The target was a bacterial polymerase nucleotidyl transferase domain-containing protein.

Target sequence: MPVRSLNSSVLNWPDHHQVIDEFKKWAEKYKQVSNIIKIGYFGSYATSSYGVGSDLDVIIILNESDIPFNRRSTRFDLTSISVPADLVIYTEKEWNMMKNSKFHQYIENNAKWIK

Starting antibody Fv, with heavy (H:) and light (L:) chains each numbered sequentially: VH: QVQLVESGAEVKKPGSSVKVSCKASGGDLKLDVFSWVRQAPGQGPEWMGGILPLLELAKYAPKFQGRVTITADDFAGTVYMELSSLRSEDTAMYYCAKRSINVDDDGLDVWGKGTTVTVSS VL: QSVLTQPPSVSAAPGQKVTISCSGSSSNKHRSDMSWYQQLPGTAPKLLIYDYDKRPSGIPDRFSGSKSGTSATLGITGLQTGDEADYYCGTSDLPPGVYSVFGGGTKLTVL

Predicted structure:
Amino acid sequence: MPVRSLNSSVLNWPDHHQVIDEFKKWAEKYKQVSNIIKIGYFGSYATSSYGVGSDLDVIIILNESDIPFNRRSTRFDLTSISVPADLVIYTEKEWNMMKNSKFHQYIENNAKWIK
Amino acid sequence: QVQLVESGAEVKKPGSSVKVSCKASGGDLKLDVFSWVRQAPGQGPEWMGGILPLLELAKYAPKFQGRVTITADDFAGTVYMELSSLRSEDTAMYYCAKRSINVDDDGLDVWGKGTTVTVSS
Amino acid sequence: QSVLTQPPSVSAAPGQKVTISCSGSSSNKHRSDMSWYQQLPGTAPKLLIYDYDKRPSGIPDRFSGSKSGTSATLGITGLQTGDEADYYCGTSDLPPGVYSVFGGGTKLTVL
Repeated sequence: MPVRSLNSSVLNWPDHHQVIDEFKKWAEKYKQVSNIIKIGYFGSYATSSYGVGSDLDVIIILNESDIPFNRRSTRFDLTSISVPADLVIYTEKEWNMMKNSKFHQYIENNAKWIK
Repeated sequence: QVQLVESGAEVKKPGSSVKVSCKASGGDLKLDVFSWVRQAPGQGPEWMGGILPLLELAKYAPKFQGRVTITADDFAGTVYMELSSLRSEDTAMYYCAKRSINVDDDGLDVWGKGTTVTVSS
Repeated sequence: QSVLTQPPSVSAAPGQKVTISCSGSSSNKHRSDMSWYQQLPGTAPKLLIYDYDKRPSGIPDRFSGSKSGTSATLGITGLQTGDEADYYCGTSDLPPGVYSVFGGGTKLTVL
């Protein structure tokens, strides 16, 4: 008999501690990658406003990239995380150049960095 | 203090293409989000697409996807919009407009005067 | 995709107050902020309000904006004949905010 706690992943939205732990485990693969400067999450999971259907919002700061902004997320596989994940990826140069932006200020005030 | 100047008015035949330029002065093109907005006679403004040169990121309204291309030349301080396969309903005033990504403002606060594109046989 | 809905017209006498509403479809949950634009006849649109309720420098305080639930509202007090124009709401997608959309517009008549 399939375990209903296993089929609970079909009937239940994962608890936010589970999602954050999955994210931290996923991020372990990248902690030694020198081109990856910072890894964090923001949005509803960072402000405790999550609910059923909430996506995990992920931000990564790279040292450099030859990949256009809109294709950078395709280089990362977050399928081990049990909720949909949205990923934004900036280079350090881009991030520093937008330091006065509304989004940069939001991230500085609200994001949770794990790297 | 930032000014946007579109290239001159154009008259085009159906089926051809038009490329309109927008010269930006007094700002940092790389840190601006530029939009192309058109307005047919008697109609409201219609967002066609935009670009953030810092990220080489262009986006387009679904209505224009496949017909419009927006590019930027940081060295020239100029943003371009090319609209292909022109038809008579493309006759409109075309504006460039922008906002700086580096302020707490997400509205298009600088507008050019606009330029007309007329499509007729 | 977002759709912004405005009443097609409003009118009021000089000196009075008017409000213009702007409401979005279910996709509006992706918007970061709402802006308002004034378009006088024969001119480009001009930014009046950003971030729901903030005024750019040079915009008189008789123009105001507010958020109410899923809607935004432009308020104009002390109406002048020079306020007769088309008014548009607009919004952008999530950061960096390259994608934009405008409402259909509201014609203000000052009688």

All structures and mutational effects described here came from computation, and none was measured in an experiment.

The first variant carried H:L57F in CDR-H2, where the leucine rested against the target's Phe69 (target residues carry no prefix). Predicted affinity was essentially unchanged, so the starting design remained the incumbent, the best design so far. The ring reached Asn70 as well as Phe69, but the extra contact apparently added little.

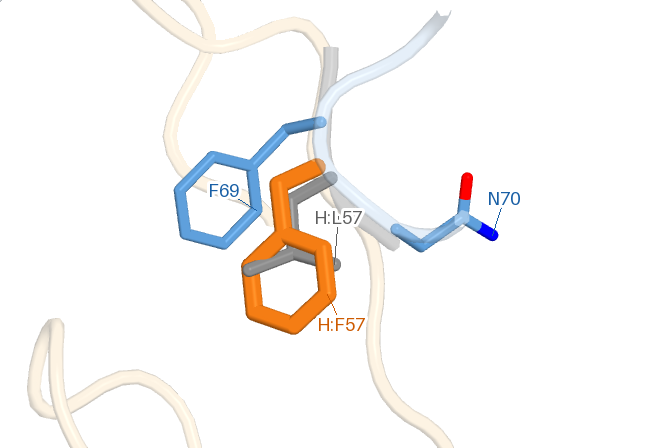
H:L57F beside Phe69 and Asn70, with the old side chain gray, the new one orange and target residues blue. Here and below, any dashes link polar atoms that lie close in one sampled model; the text counts only contacts that most of the models share.

Next came H:L55Y, H:D104W and L:P96F. H:Leu55 had nestled among Phe69, Tyr90 and Glu94, H:Asp104 in CDR-H3 had grazed Lys102, and L:Pro96 in CDR-L3 had leaned on Phe69. The calculation strongly disfavored this set. No reliable pose emerged, so crowding by three larger aromatic side chains was only a possible explanation.

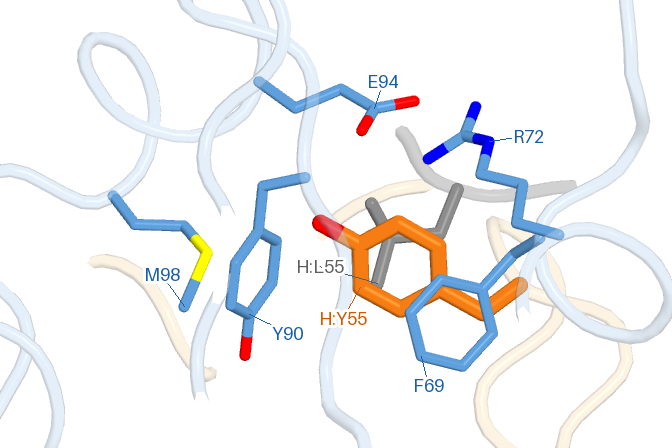
H:L55Y with Phe69, Tyr90 and Glu94.

H:N102S, H:V103L and H:D104F altered consecutive CDR-H3 positions. H:Asn102 had hydrogen-bonded to the backbone of Met97, Asn100 and Ser101, while the other two touched the target only lightly. Predicted affinity was far lower. The variant could not be placed with confidence; serine may have been too short to replace the asparagine's bonds.

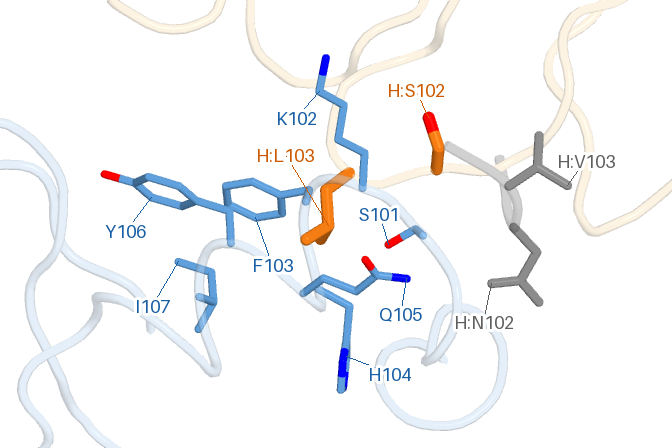
H:N102S and H:V103L laid onto the incumbent's pose, near Ser101, Lys102 and Phe103.

Another variant combined H:E56R and H:L57F with L:H30Y and L:R31Y in CDR-L1. Of the old residues, only H:Leu57 had a steady contact, with Phe69. These mutations were predicted to boost binding, and the variant became the incumbent. L:Tyr30 lay against Phe42, Gly43, Asp57 and Tyr106 and hydrogen-bonded to Asp57, while L:Tyr31 covered Lys102, Phe103 and Tyr106 on a helix. H:Phe57 again reached Asn70, and H:Arg56 made no lasting contact. H:Asn102 traded its bond to Met97 for one to Lys99, and L:Asp33 lost a salt bridge to Lys102. The tyrosines plausibly helped by covering an aromatic patch, though neither was tested alone.

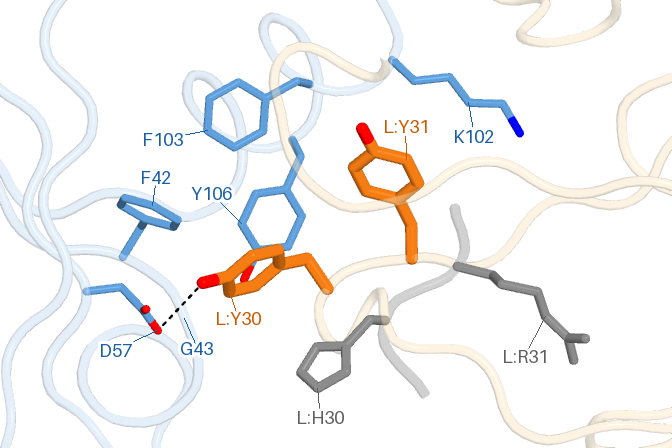
L:H30Y and L:R31Y with Phe42, Asp57, Phe103 and Tyr106, the old binder laid onto the new pose.

H:D104Y was then tried with L:Y31M, L:S32Y and L:D33R. All four old residues touched Lys102, the last two faintly; H:Asp104 also shared a backbone hydrogen bond with Asn100, and L:Tyr31 met Phe103 and Tyr106. The combination was predicted to diminish binding sharply and gave no trustworthy pose. Losing the L:Tyr31 ring or placing arginine near the positive Lys102 could each have contributed.

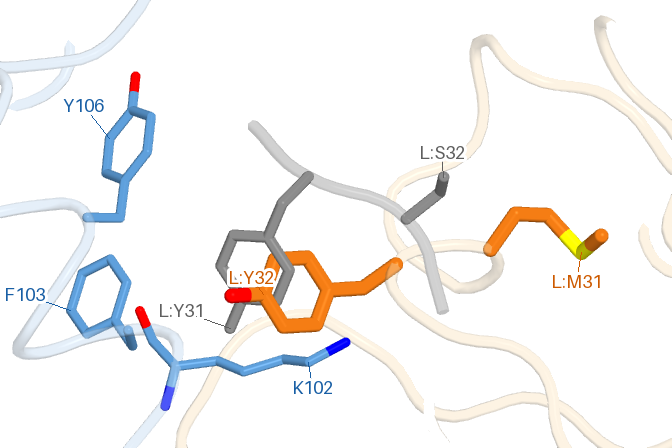
L:Y31M and L:S32Y laid onto the incumbent's pose, with Lys102, Phe103 and Tyr106.

The single mutation L:K29N replaced a CDR-L1 lysine that formed a salt bridge with Asp57, on a target strand. Predicted affinity was much lower. The shorter, neutral asparagine found no steady partner, suggesting that this acidic site needed lysine's charge and reach.

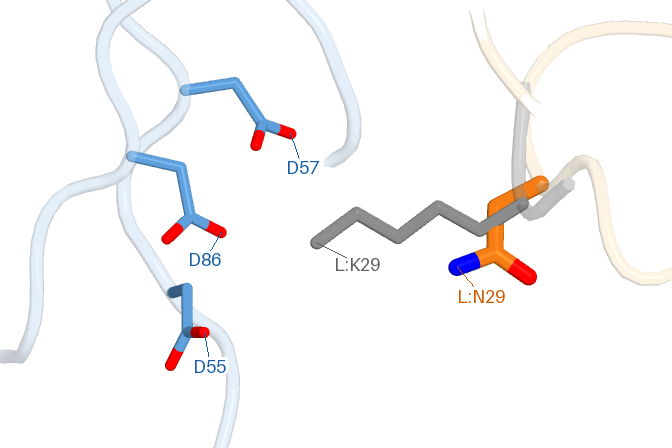
L:K29N with Asp55, Asp57 and Asp86.

H:L52A, H:V103S and H:D104Y followed. H:Leu52 in CDR-H2 had no stable contact, H:Val103 skimmed Asn100 through Lys102, and H:Asp104 engaged Lys102 and the Asn100 backbone. The calculation favored the trio, making it the new incumbent. H:Tyr104 kept the aspartate's contacts and added Gln105, while contacts at the other two positions were unchanged. A ring lying across long lysine and glutamine side chains may have helped, although its share of the gain was not isolated.

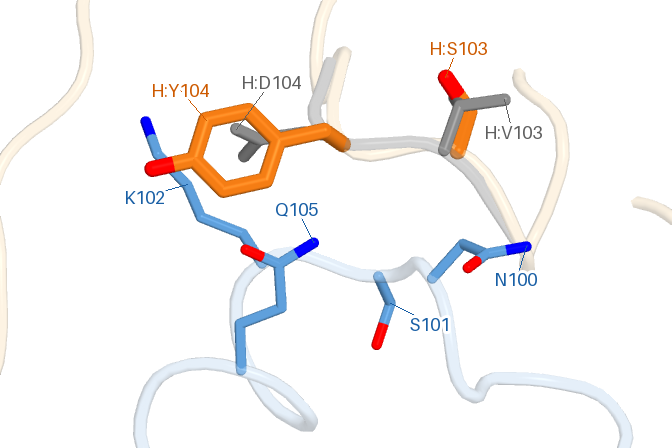
H:D104Y and H:V103S with Asn100, Ser101, Lys102 and Gln105.

The next variant carried H:I101D, H:S103N, H:Y104W and L:P95A. H:Ile101 had brushed Met97, Met98 and Ser101, H:Ser103 and H:Tyr104 had the contacts just described, and L:Pro95 sat on Phe103. It was heavily disfavored by the calculation. H:Trp104 moved to Met98 and gave up the Asn100 bond, H:Asp101 disengaged, and H:Asn102 lost contacts with Met97, Met98 and Lys99. H:Asn103 and L:Ala95 kept their predecessors' partners, so a rearranged CDR-H3 seemed the likeliest cause.

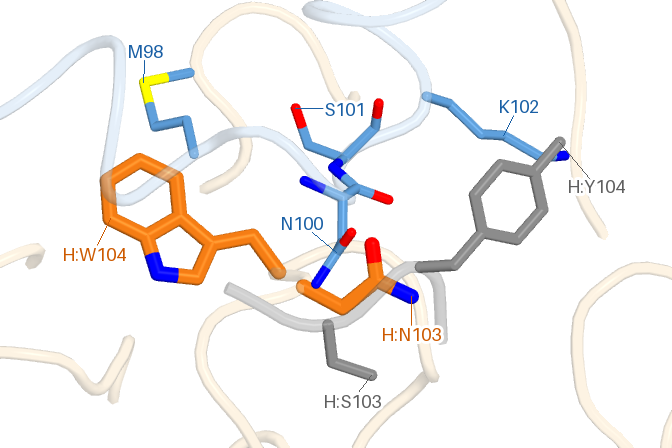
H:Y104W and H:S103N with Met98, Asn100 and Lys102, the old binder laid onto the new pose.

H:L54I, H:R56W and L:Y30L were tested together. H:Leu54 had pressed on Glu94 and Met97, H:Arg56 had grazed Pro68 and Phe69, and L:Tyr30 had filled its site around Asp57. Predicted affinity came out far lower. H:Trp56 gained contacts from Asp66 to Pro68, but H:Ile54 lost Glu94, and L:Leu30 touched only Asp57, without a hydrogen bond. The losses probably outweighed the tryptophan's added surface.

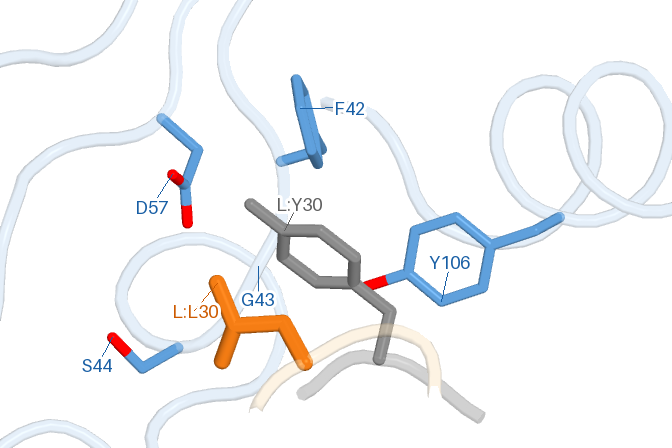
L:Y30L with Phe42, Gly43, Asp57 and Tyr106.

H:L54V and L:Y30V revisited two of those sites, joined by H:D106Y at a CDR-H3 aspartate that just reached Lys102. This variant was predicted to diminish binding greatly. H:Val54 kept only Met97, L:Val30 kept only Phe42 and Tyr106, H:Tyr106 skimmed Phe103, and H:Tyr104 lost its Asn100 bond. The valines seemed too short to span their sites.

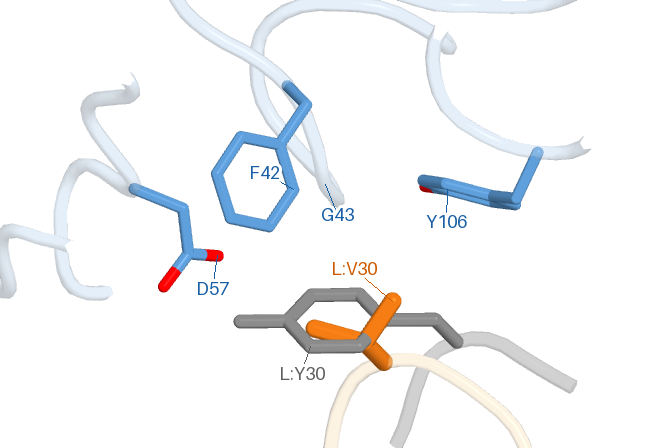
L:Y30V with Phe42, Gly43, Asp57 and Tyr106.

H:I101L changed a residue in light contact with Met97, Met98 and Ser101. The calculation showed no real preference, and the incumbent stayed. Leucine still brushed Met98 and Ser101, consistent with a peripheral position that accepted a similar hydrophobic side chain.

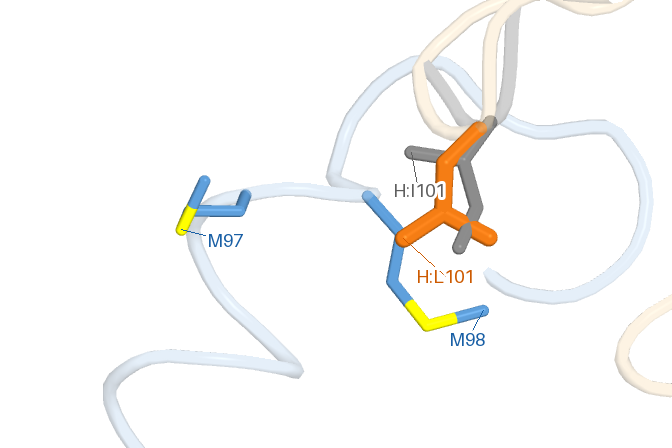
H:I101L with Met97 and Met98.

H:Y104F removed the hydroxyl from the ring lying on Lys102 and Gln105. Predicted affinity was about the same, and tyrosine was retained. Phenylalanine preserved both contacts and the backbone bond to Asn100, implying that the hydroxyl contributed little.

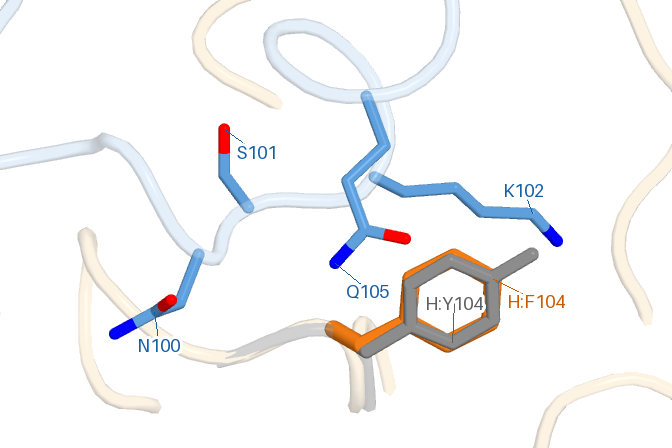
H:Y104F with Asn100, Lys102 and Gln105.

H:L55V, L:Y30V and L:Y31D came next. H:Leu55 had contacted Phe69, Tyr90 and Glu94, and the tyrosines had covered the patch around Tyr106, hydrogen-bonding to Asp57 and the Phe103 backbone. The calculation disfavored the variant by a wide margin. H:Val55 kept leucine's partners, whereas L:Val30 lost steady contact and L:Asp31 scarcely reached Phe103, pointing to the light-chain mutations as the probable cause.

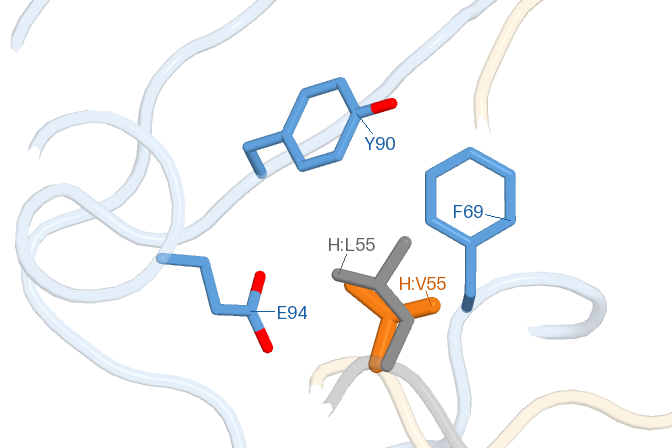
H:L55V with Phe69, Tyr90 and Glu94.

H:L55S changed only that leucine, which also shared a backbone hydrogen bond with Phe69. Predicted affinity was much lower. Serine kept that bond and made another to Glu94, but the packing disappeared. Despite some new contacts elsewhere, H:Asn102 lost Met98 and H:Tyr104 lost its Asn100 bond. A polar contact apparently could not replace hydrophobic burial against the target's rings.

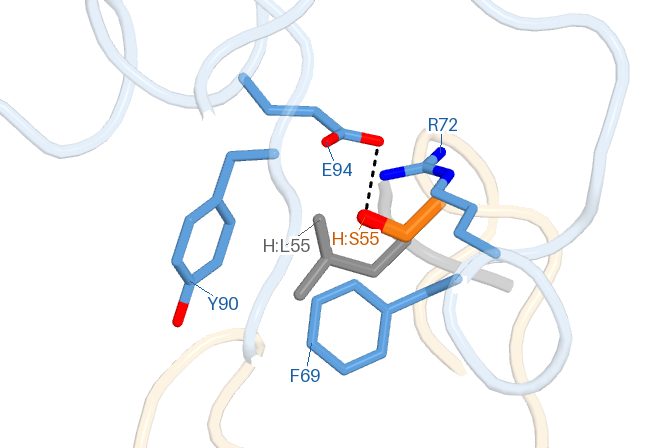
H:L55S with Phe69, Arg72, Tyr90 and Glu94.

L:Y30S, L:D51Q and L:P96M replaced the tyrosine bonded to Asp57, a CDR-L2 aspartate salt-bridged to Lys102, and a proline grazing Tyr90. Together they were predicted to diminish binding severely. No dependable pose was found, leaving the lost ring and lost charge as plausible but unconfirmed reasons.

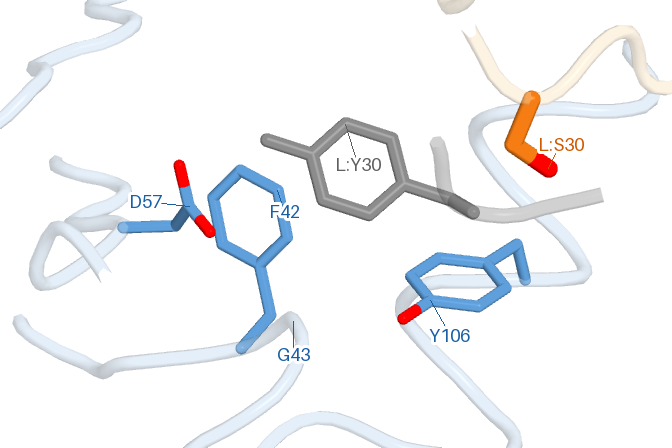
L:Y30S laid onto the incumbent's pose, with Phe42, Gly43, Asp57 and Tyr106.

H:L31Q replaced a CDR-H1 leucine in marginal contact with Met97. Predicted affinity was higher, and the variant became the incumbent. Glutamine touched Met97 just as faintly, so the contacts did not explain the gain.

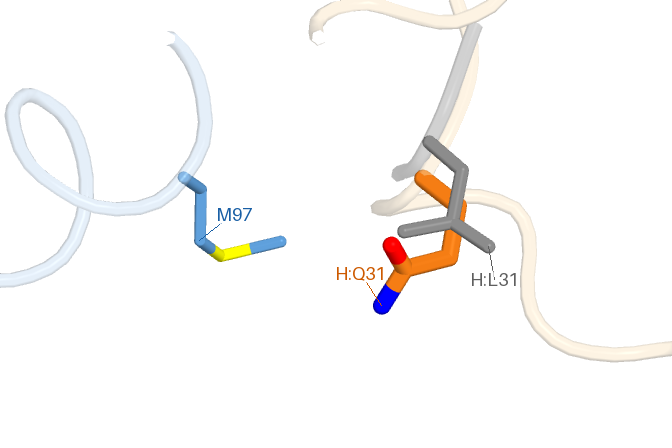
H:L31Q with Met97.

That variant was the best overall, with a confidently modelled interface and far higher predicted affinity than the start. It carried H:L31Q, H:L52A, H:E56R, H:L57F, H:V103S, H:D104Y, L:H30Y and L:R31Y.

Final sequence: VH: QVQLVESGAEVKKPGSSVKVSCKASGGDLKQDVFSWVRQAPGQGPEWMGGIAPLLRFAKYAPKFQGRVTITADDFAGTVYMELSSLRSEDTAMYYCAKRSINSYDDGLDVWGKGTTVTVSS VL: QSVLTQPPSVSAAPGQKVTISCSGSSSNKYYSDMSWYQQLPGTAPKLLIYDYDKRPSGIPDRFSGSKSGTSATLGITGLQTGDEADYYCGTSDLPPGVYSVFGGGTKLTVL

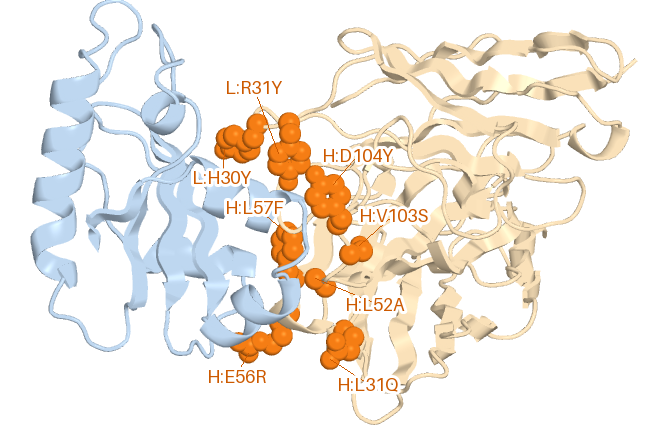
The final complex, with the target pale blue, the binder pale orange and side chains that differ from the start as orange spheres.

Against this target, the predictions favored three contact regions. On the light chain, they favored tyrosines at L:30 and L:31 over the patch formed by Phe42, Phe103 and Tyr106. Complementary charges flanked them, with L:Lys29 meeting Asp57 and Asp86 in the final model and L:Asp51 meeting Lys102. In CDR-H2, they favored hydrophobic side chains, with H:Leu55 against Phe69 and Tyr90 and H:Leu54 against Glu94 and Met97, while H:57 accepted leucine or phenylalanine. In CDR-H3, they favored H:Asn102 bonding to the backbone of the Lys99–Asn100 loop, and tyrosine or phenylalanine at H:104 over Lys102 and Gln105.

The clearest changes to avoid, each disfavored on its own, were trading L:Lys29 for a short neutral residue and making H:55 small and polar. Smaller replacements for the light-chain tyrosines, branched isoleucine or valine at H:54, tyrosine at H:55, tryptophan at H:104, and loss of H:Asn102 or L:Asp51 also accompanied far lower predicted affinity, though always alongside other mutations.